The target was the ribosomal protein S18 acetylase RimI-like enzyme from Chitinivorax.

Target sequence: MPFIRPATPADATTFSEVAQAAKAHWGYPQQWLHVWRPQLTISAAQITQDCYHALQLGDQVIGLVGICFAHGQANLVDCWILPAYMGKGWGRLLIRAAAQSVQARGLTHVLIESDPYARGFYEHLGATLLGWVDRPVLGVDRKLPLLSLDLSKFEKESNQ

Starting minibinder sequence: MSEPEVKEEIKKLIEEKYPDVTTINISKYGENLYRAFLTTKDGEGVIIYKEEGDEIKPAIEFSN

Predicted complex (target, then binder):
């Protein structure tokens, strides 16, 4: 049975491997995955500076979540689960841990720049479309949905 | 509206709502989305504005 724990800087290599595996799961071209490798590399410094949690099964880290509070906002910058463990409802556990951290800072919303393949997951949790951000890759136009998760609504749906 | 016109409208909306505002910094955040950083005597805040047609409306406000 998996559990959520705060991240430590020692998780950085494993977090990066999880993020890269999860992103690749959706079948993107290898050239795109190569260009995205810096965004899919989570450093010890990021883990120290930002708010990260691990999803752990036994001795294995199988997922992670990261919130960045830069720019006075709560931004979900990472939410990854290894492909073998997707679709088991454990993504909600990660989002709940992130939400608690945001609420502890007195904030009520989380901004989510979602991969198109993940949009349905966040919307199922109650996130709503705020707009679109331009994220071209190798000269190809690509727009990502920017979602907002209202934590008061998420908390209602997550509790009895 | 042009980006400078949108920023000027957002500035007016902030000044109307927060008459004691001392700083306002506005940047384009995405398609039809703008982010405003502001300081009042009560602290700092961030507001996300959404452009819909001819209207500019606040969508989310972050404050500490």
């Amino acid at each position: 049975m998996p559990f959520i724990r705060p991240a430590t800087p020692a998780d950085a290599t494993t977090f990066s491997e999880v993020a890269q595996a999860a992103k690749a799961h959706w079948g993107y071209p290898q050239q795109w995955l190569h260009v995205w490798r810096p965004q899919l590399t989570i450093s010890a410094a990021q883990i120290t500076q930002d708010c990260y949690h691990a999803l752990q099964l036994g001795d294995q880290v199988i997922g992670l979540v990261g919130i960045c509070f830069a720019h006075g906002q709560a931004n979900l910058v990472d939410c990854w689960i290894l492909p073998a463990y997707m679709g088991k409802g454990w993504g909600r556990l990660l989002i709940r841990a992130a939400a608690q951290s945001v609420q502890a800072r007195g904030l009520t919303h989380v901004l989510i720049e979602s991969d198109p393949y993940a949009r349905g997951f966040y919307e199922h949790l109650g996130a709503t479309l705020l707009g679109w951000v331009d994220r071209p890759v190798l000269g190809v136009d690509r727009k990502l949905p920017l979602l907002s998760l209202d934590l008061s609504k998420f908390e209602k749906e997550s509790n009895q | 509206m042009s980006e400078p016109e949108v920023k000027e409208e957002i500035k007016k909306l902030i000044e109307e709502k927060y008459p004691d505002v001392t700083t306002i910094n506005i940047s384009k955040y995405g398609e039809n989305l703008y982010r405003a950083f502001l300081t009042t005597k009560d602290g700092e805040g961030v507001i996300i504005y959404k452009e819909e047609g001819d209207e500019i409306k606040p969508a989310i406000e972050f404050s500490n």

All structures and binding outcomes described here were predicted by computation, not measured in a laboratory.

## Step 1: Y29L/S63K

Compared with the starting design, the Y29L/S63K variant ranked far higher for predicted binding and became the baseline. On the binder's first strand, Y29 had rested against target L146. Leucine instead met target V133 and formed a backbone-to-backbone hydrogen bond with target D134, while binder L33 took up contact with L146. Position 63, on the fourth strand, had no lasting contact before or after.

Binder E31 lost its backbone hydrogen bond to target W132 and its salt bridge to target K143, and binder K50 lost its hydrogen bond to the backbone of target L130. The smaller leucine may have let the strand settle well enough to outweigh these losses, although neither substitution was tested alone.

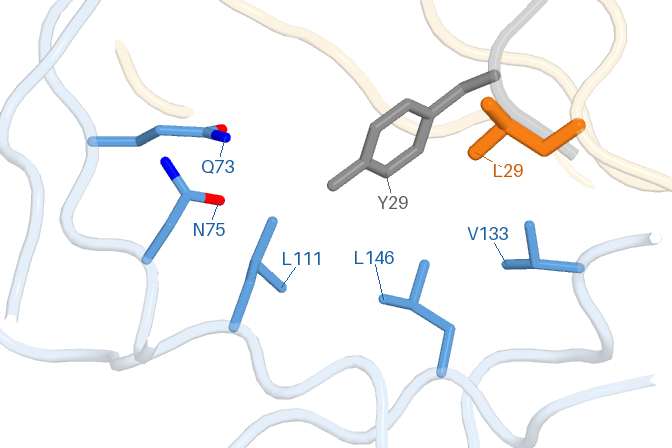
Y29L is shown near target V133 and L146, with the old side chain gray, the new one orange and target residues blue. Here and below, any dashes link polar atoms that lie close in one sampled model; the text follows the consensus of the predictions, so the two can differ.

## Step 2: A59L/F62L

When A59L/F62L was put into the binder, predicted affinity rose sharply, and both fourth-strand substitutions joined the baseline. A59 had only grazed target L130, whereas the longer leucine packed against it. Binder I60 also gained contact with L130. L62 kept the phenylalanine's contacts with target H109 and L111 but not Q73, and target H71 lost a hydrogen bond from binder E44 and contact with binder V46. Fuller burial of the nonpolar L130 plausibly contributed, but the effects of the two leucines could not be separated.

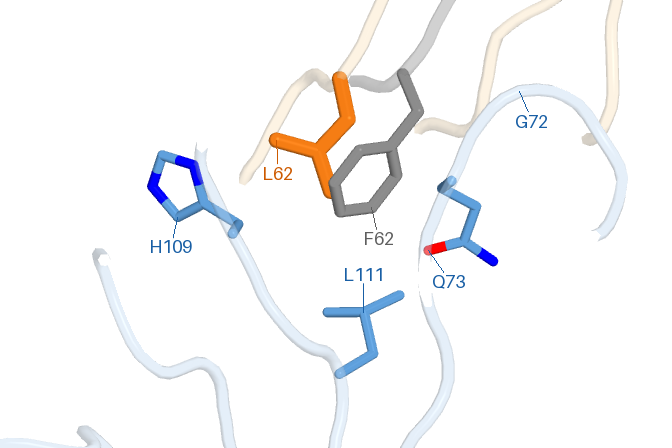
F62L is shown with target G72, Q73, H109 and L111.

## Step 3: G45H/V46H/I60Q

The G45H/V46H/I60Q form was predicted to grip the target far less tightly and was set aside. On the third strand, H45 lost the glycine's faint contact with target H71, while H46 lay against target Q73 as valine had. Q60 kept contact with target H109 and added a hydrogen bond to target S148, but gave up the isoleucine's packing on target L130. A polar amide may have been a poor exchange for that hydrophobic contact, though the histidines could also have hurt.

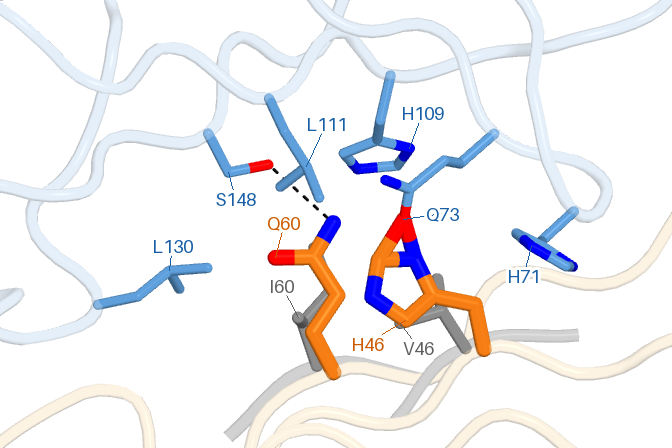
I60Q and V46H are shown with target Q73, H109, L130 and S148.

## Step 4: L29Y/L62I

For L29Y/L62I, the computed verdict was a large loss, and the baseline stood. L29 had held target V133 and D134, and L62 had covered target H109 and L111. The variant could not be placed reliably, so its contacts were unknown. Restoring tyrosine undid part of step 1, and isoleucine, which branches nearer the backbone than leucine, may have fitted position 62 less well.

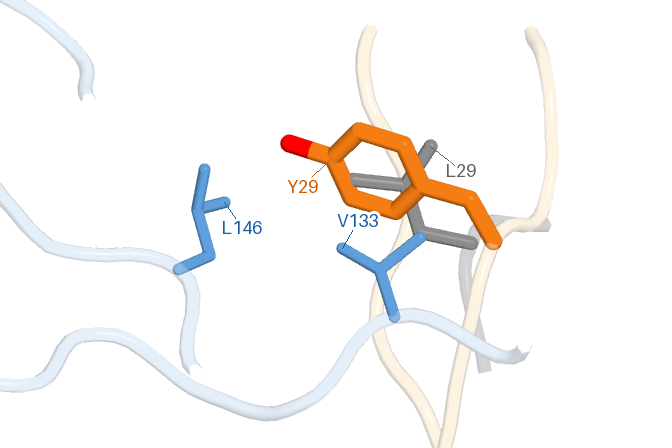
L29Y is shown with target V133 and L146.

## Step 5: L29N/G45H/L59V

In terms of predicted binding, L29N/G45H/L59V was strongly detrimental and was not kept. In the baseline, L29 met target V133, G45 brushed target H71 and L59 lay against target L130. No dependable binding arrangement emerged for the variant. Asparagine is close to leucine in size but polar, which probably suited V133 poorly, and replacing the flexible glycine may have added to the cost.

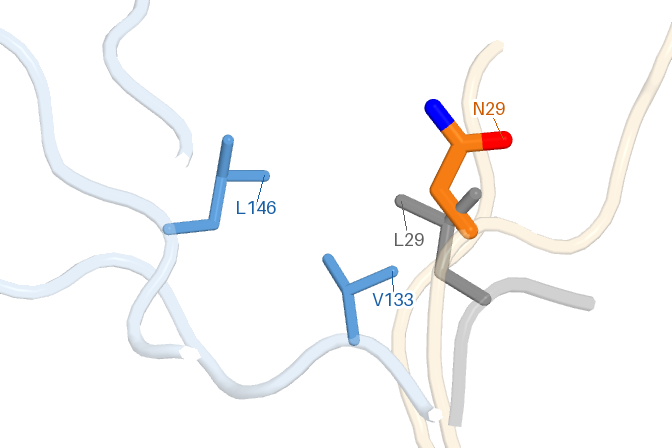
L29N is shown beside target V133 and L146.

## Step 6: V46I/I48F

Set against the baseline, the V46I/I48F variant ranked lower for predicted binding and was dropped. Both substitutions enlarged third-strand side chains. I46 retained the valine's contact with target Q73, and F48 reached target L111 as well as the isoleucine's partners, L130 and L146. The contacts did not explain the decline, though crowding was one possibility.

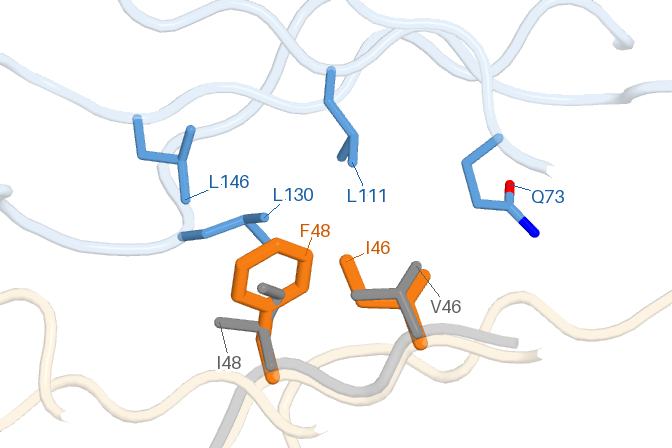
I48F and V46I are shown with target Q73, L111, L130 and L146.

## Step 7: L29Y/L33E

With L29Y/L33E in the binder, predicted affinity fell steeply, so both leucines stayed. L33, on the second strand, had lain over target G131 and W132, next to the V133 contact of binder L29. The variant's position on the target was uncertain. Burying a charged glutamate there would likely be costly, but the return of tyrosine could also have been responsible.

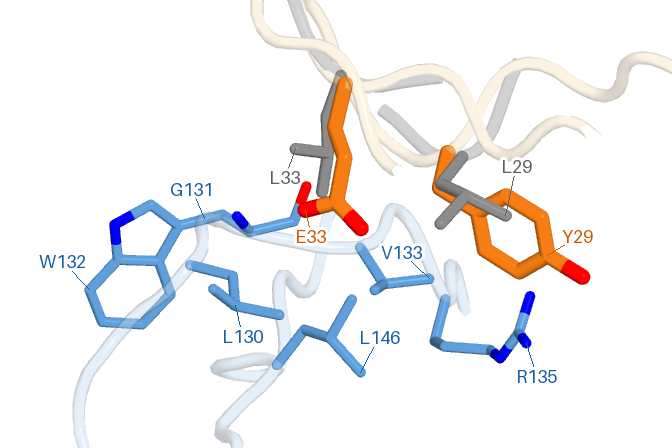
L33E and L29Y are laid onto the earlier design's pose near target G131, W132, V133 and L146.

## Step 8: L29Y/E31L/F37I

The L29Y/E31L/F37I form was expected to hold the target much more weakly and was discarded. Beforehand, loop residue E31 had just reached target D134, the backbone partner of binder L29, and second-strand F37 had leaned on target H71. No trustworthy complex was available for comparison. Every variant that restored Y29 had now fared badly, which cast suspicion on tyrosine without isolating it.

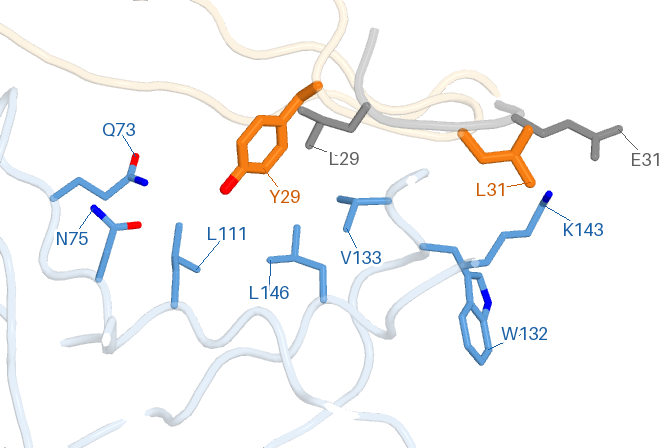
L29Y and E31L are shown with target W132, V133, K143 and L146.

## Step 9: L29I/F37I

The computed verdict on L29I/F37I was roughly neutral, and the baseline was unchanged. I29 preserved both the packing against target V133 and the backbone hydrogen bond with target D134. I37 met target H71 as phenylalanine had, and binder E44 gained a hydrogen bond to that histidine. In this pairing, a second aliphatic residue evidently served at position 29, and position 37 did not need a ring.

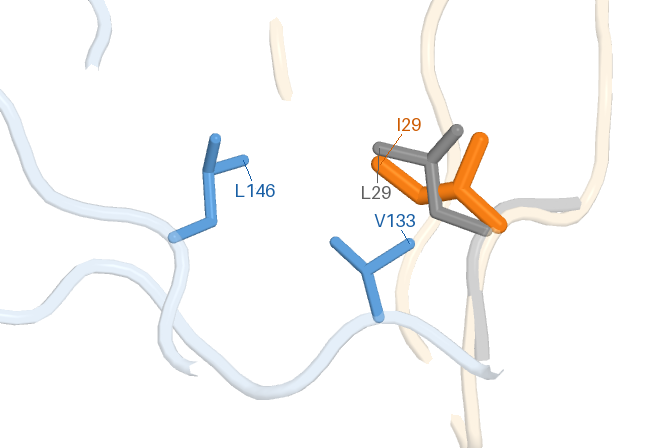
L29I is shown with target V133 and L146.

## Step 10: L29I/E44R

For modelled binding, L29I/E44R was highly detrimental, and it was not carried forward. E44, on the third strand, had rested against target H71, but the variant's contacts could not be established. Because I29 had been tolerated in step 9, arginine was the likelier cause. Its greater length and reversed charge may have been unwelcome beside the histidine.

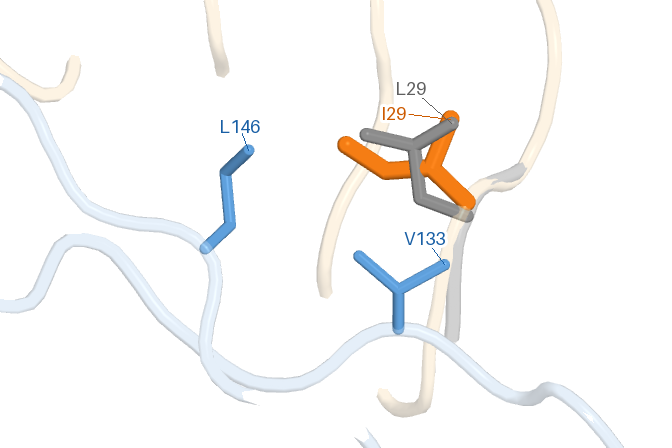
L29I is laid onto the earlier design's pose beside target V133 and L146.

## Step 11: L33W/L62H

Relative to the baseline, the L33W/L62H variant ranked far lower for predicted binding and was rejected. L33 had fitted against target G131 and W132, and L62 against target H109 and L111, whereas the variant had no well-defined placement. Tryptophan may have been too bulky for the first site, or histidine too polar for the second.

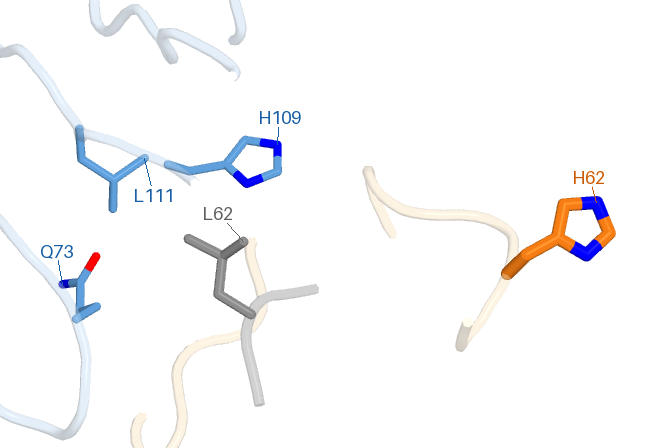
L62H is laid onto the earlier design's pose with target Q73, H109 and L111.

## Step 12: F37Y/K41E/K63V

When F37Y/K41E/K63V was introduced, predicted affinity rose, and all three substitutions entered the baseline. Y37 kept an aromatic ring against target H71, and loop position 41 had no stable contact with either charge. V63 lightly touched target Q73, where lysine had made no lasting contact, and binder E44 gained packing against target G72. These modest changes singled out no cause. A closer fit around the target's H71 and G72 loop may have helped, as may the shift in charge.

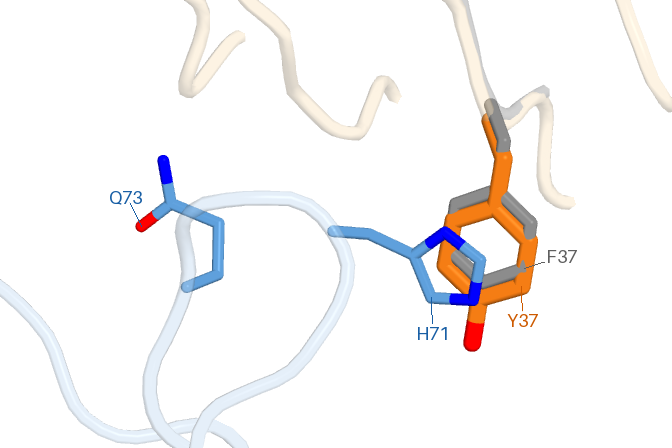
F37Y is shown with target H71 and Q73.

## Step 13: L33Y/L59I

The L33Y/L59I form was predicted to bind far less tightly, leaving the baseline in place. It could not be positioned with confidence, so the fate of L33's contacts with target G131 and W132, and of L59's with target L130, was unknown. Glutamate, tryptophan and now tyrosine at position 33 had all accompanied large losses. This suggested a site suited to a medium-sized nonpolar side chain, although each came with another substitution.

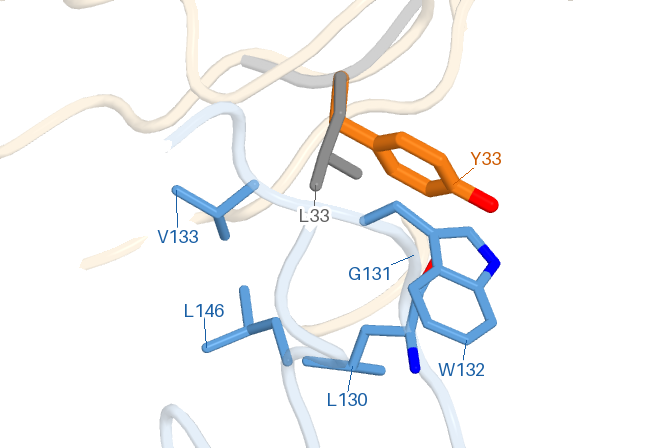
L33Y is laid onto the earlier design's pose near target L130, G131 and W132.

## Step 14: E31N/L62S/V63L

For E31N/L62S/V63L, the predicted result was a large loss, and nothing was retained. In the current baseline, L62 packed against target Q73, H109 and L111 and hydrogen-bonded to Q73 through its backbone. Serine formed hydrogen bonds to Q73 and the backbone of target G72 but supplied none of that packing. Position 31 traded a glancing contact with target D134 for one with W132, and position 63 lost its light touch on Q73.

Elsewhere, binder V46 and I60 gained contact with target H71 and S148 respectively, while binder E44 lost its packing and hydrogen bond with G72 and binder I48 left target L146. As in step 3, new hydrogen bonds apparently failed to repay lost nonpolar contact.

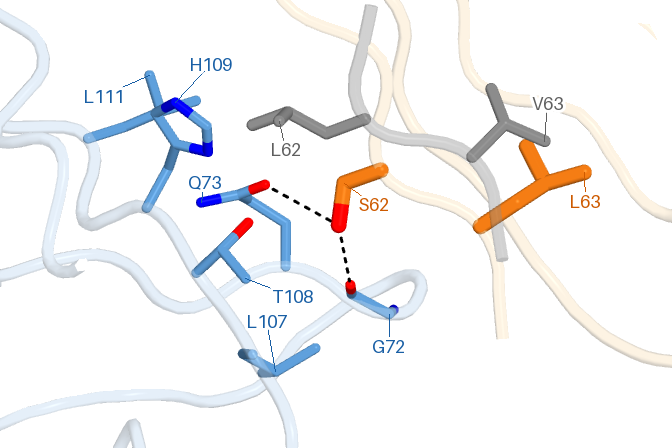
L62S and V63L are shown with target G72, Q73, H109 and L111.

## Step 15: I48V/L59V

As far as predicted binding went, I48V/L59V was about neutral, and the baseline was kept. V48 still met target L146 but no longer reached target L130, which V59 continued to cover. Both positions therefore seemed to tolerate a smaller aliphatic side chain, making L59V an unlikely main cause of the loss in step 5.

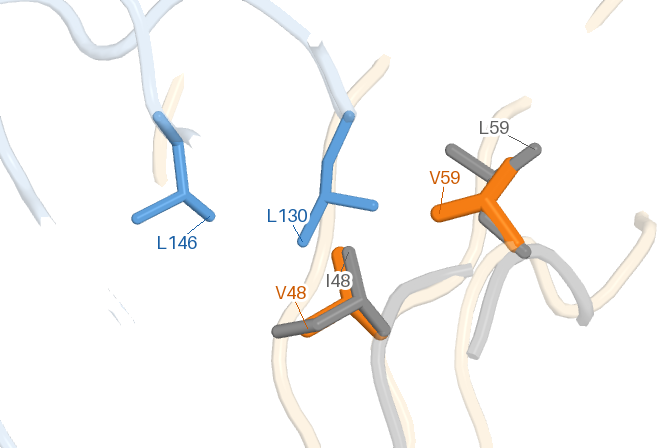
I48V and L59V are shown with target L130 and L146.

## Step 16: Y37L/E44L

Compared with the baseline, the Y37L/E44L variant ranked lower for predicted binding and was not adopted. L37 still met target H71. L44 kept the glutamate's packing against target H71 and G72 but lost its hydrogen bond to the G72 backbone, and binder I48 slipped off target L130. Since position 37 had tolerated an aliphatic residue in step 9, losing the polar group at position 44 was a plausible cause.

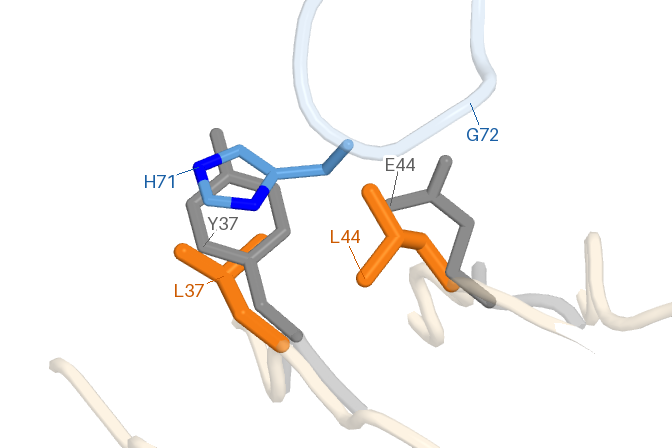
E44L and Y37L are shown with target H71 and G72.

## The final design

The best design was the one from step 12, carrying Y29L/F37Y/K41E/A59L/F62L/S63V relative to the start. It ranked far above the starting design for predicted binding, and its interface was modelled with confidence.

Final sequence: MSEPEVKEEIKKLIEEKYPDVTTINISKLGENLYRAYLTTEDGEGVIIYKEEGDEIKPLIELVN

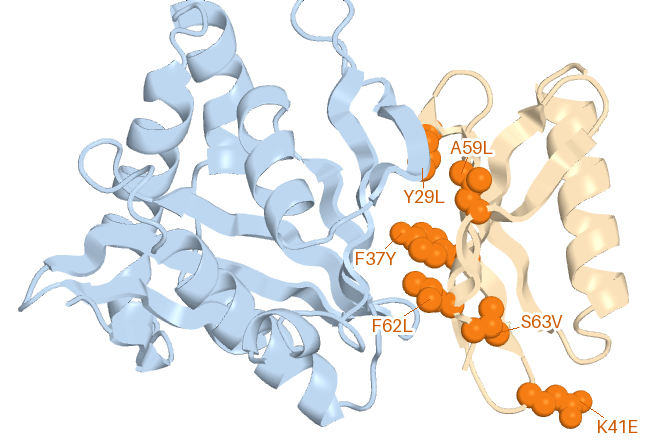
The whole final complex is shown with the target pale blue, the binder pale orange and the side chains that differ from the start as orange spheres.

The predictions favored a binder sheet presenting medium-sized aliphatic side chains to the target's strands. Position 29 suited leucine or isoleucine against target V133, with its backbone bonded to target D134. Leucine fared best at position 33, over target G131 and W132, and at position 62, against target Q73, H109 and L111. Binder I48, L59 and I60 gathered around target L130, with valine tolerated at 48 and 59, while binder V46 met Q73. At the target's H71 and G72 loop, the favored design placed Y37 against the histidine and used polar E44 and N64 to hydrogen-bond to the glycine's backbone.

Because substitutions were always combined, the warnings for single positions remained inferences. The predictions argued against tyrosine or asparagine at 29, charged or large aromatic residues at 33, arginine or leucine at 44, histidine at 45, and added bulk at 46 and 48. They also disfavored exchanging nonpolar packing at 60 or 62 for polar side chains, even when those side chains found hydrogen-bond partners.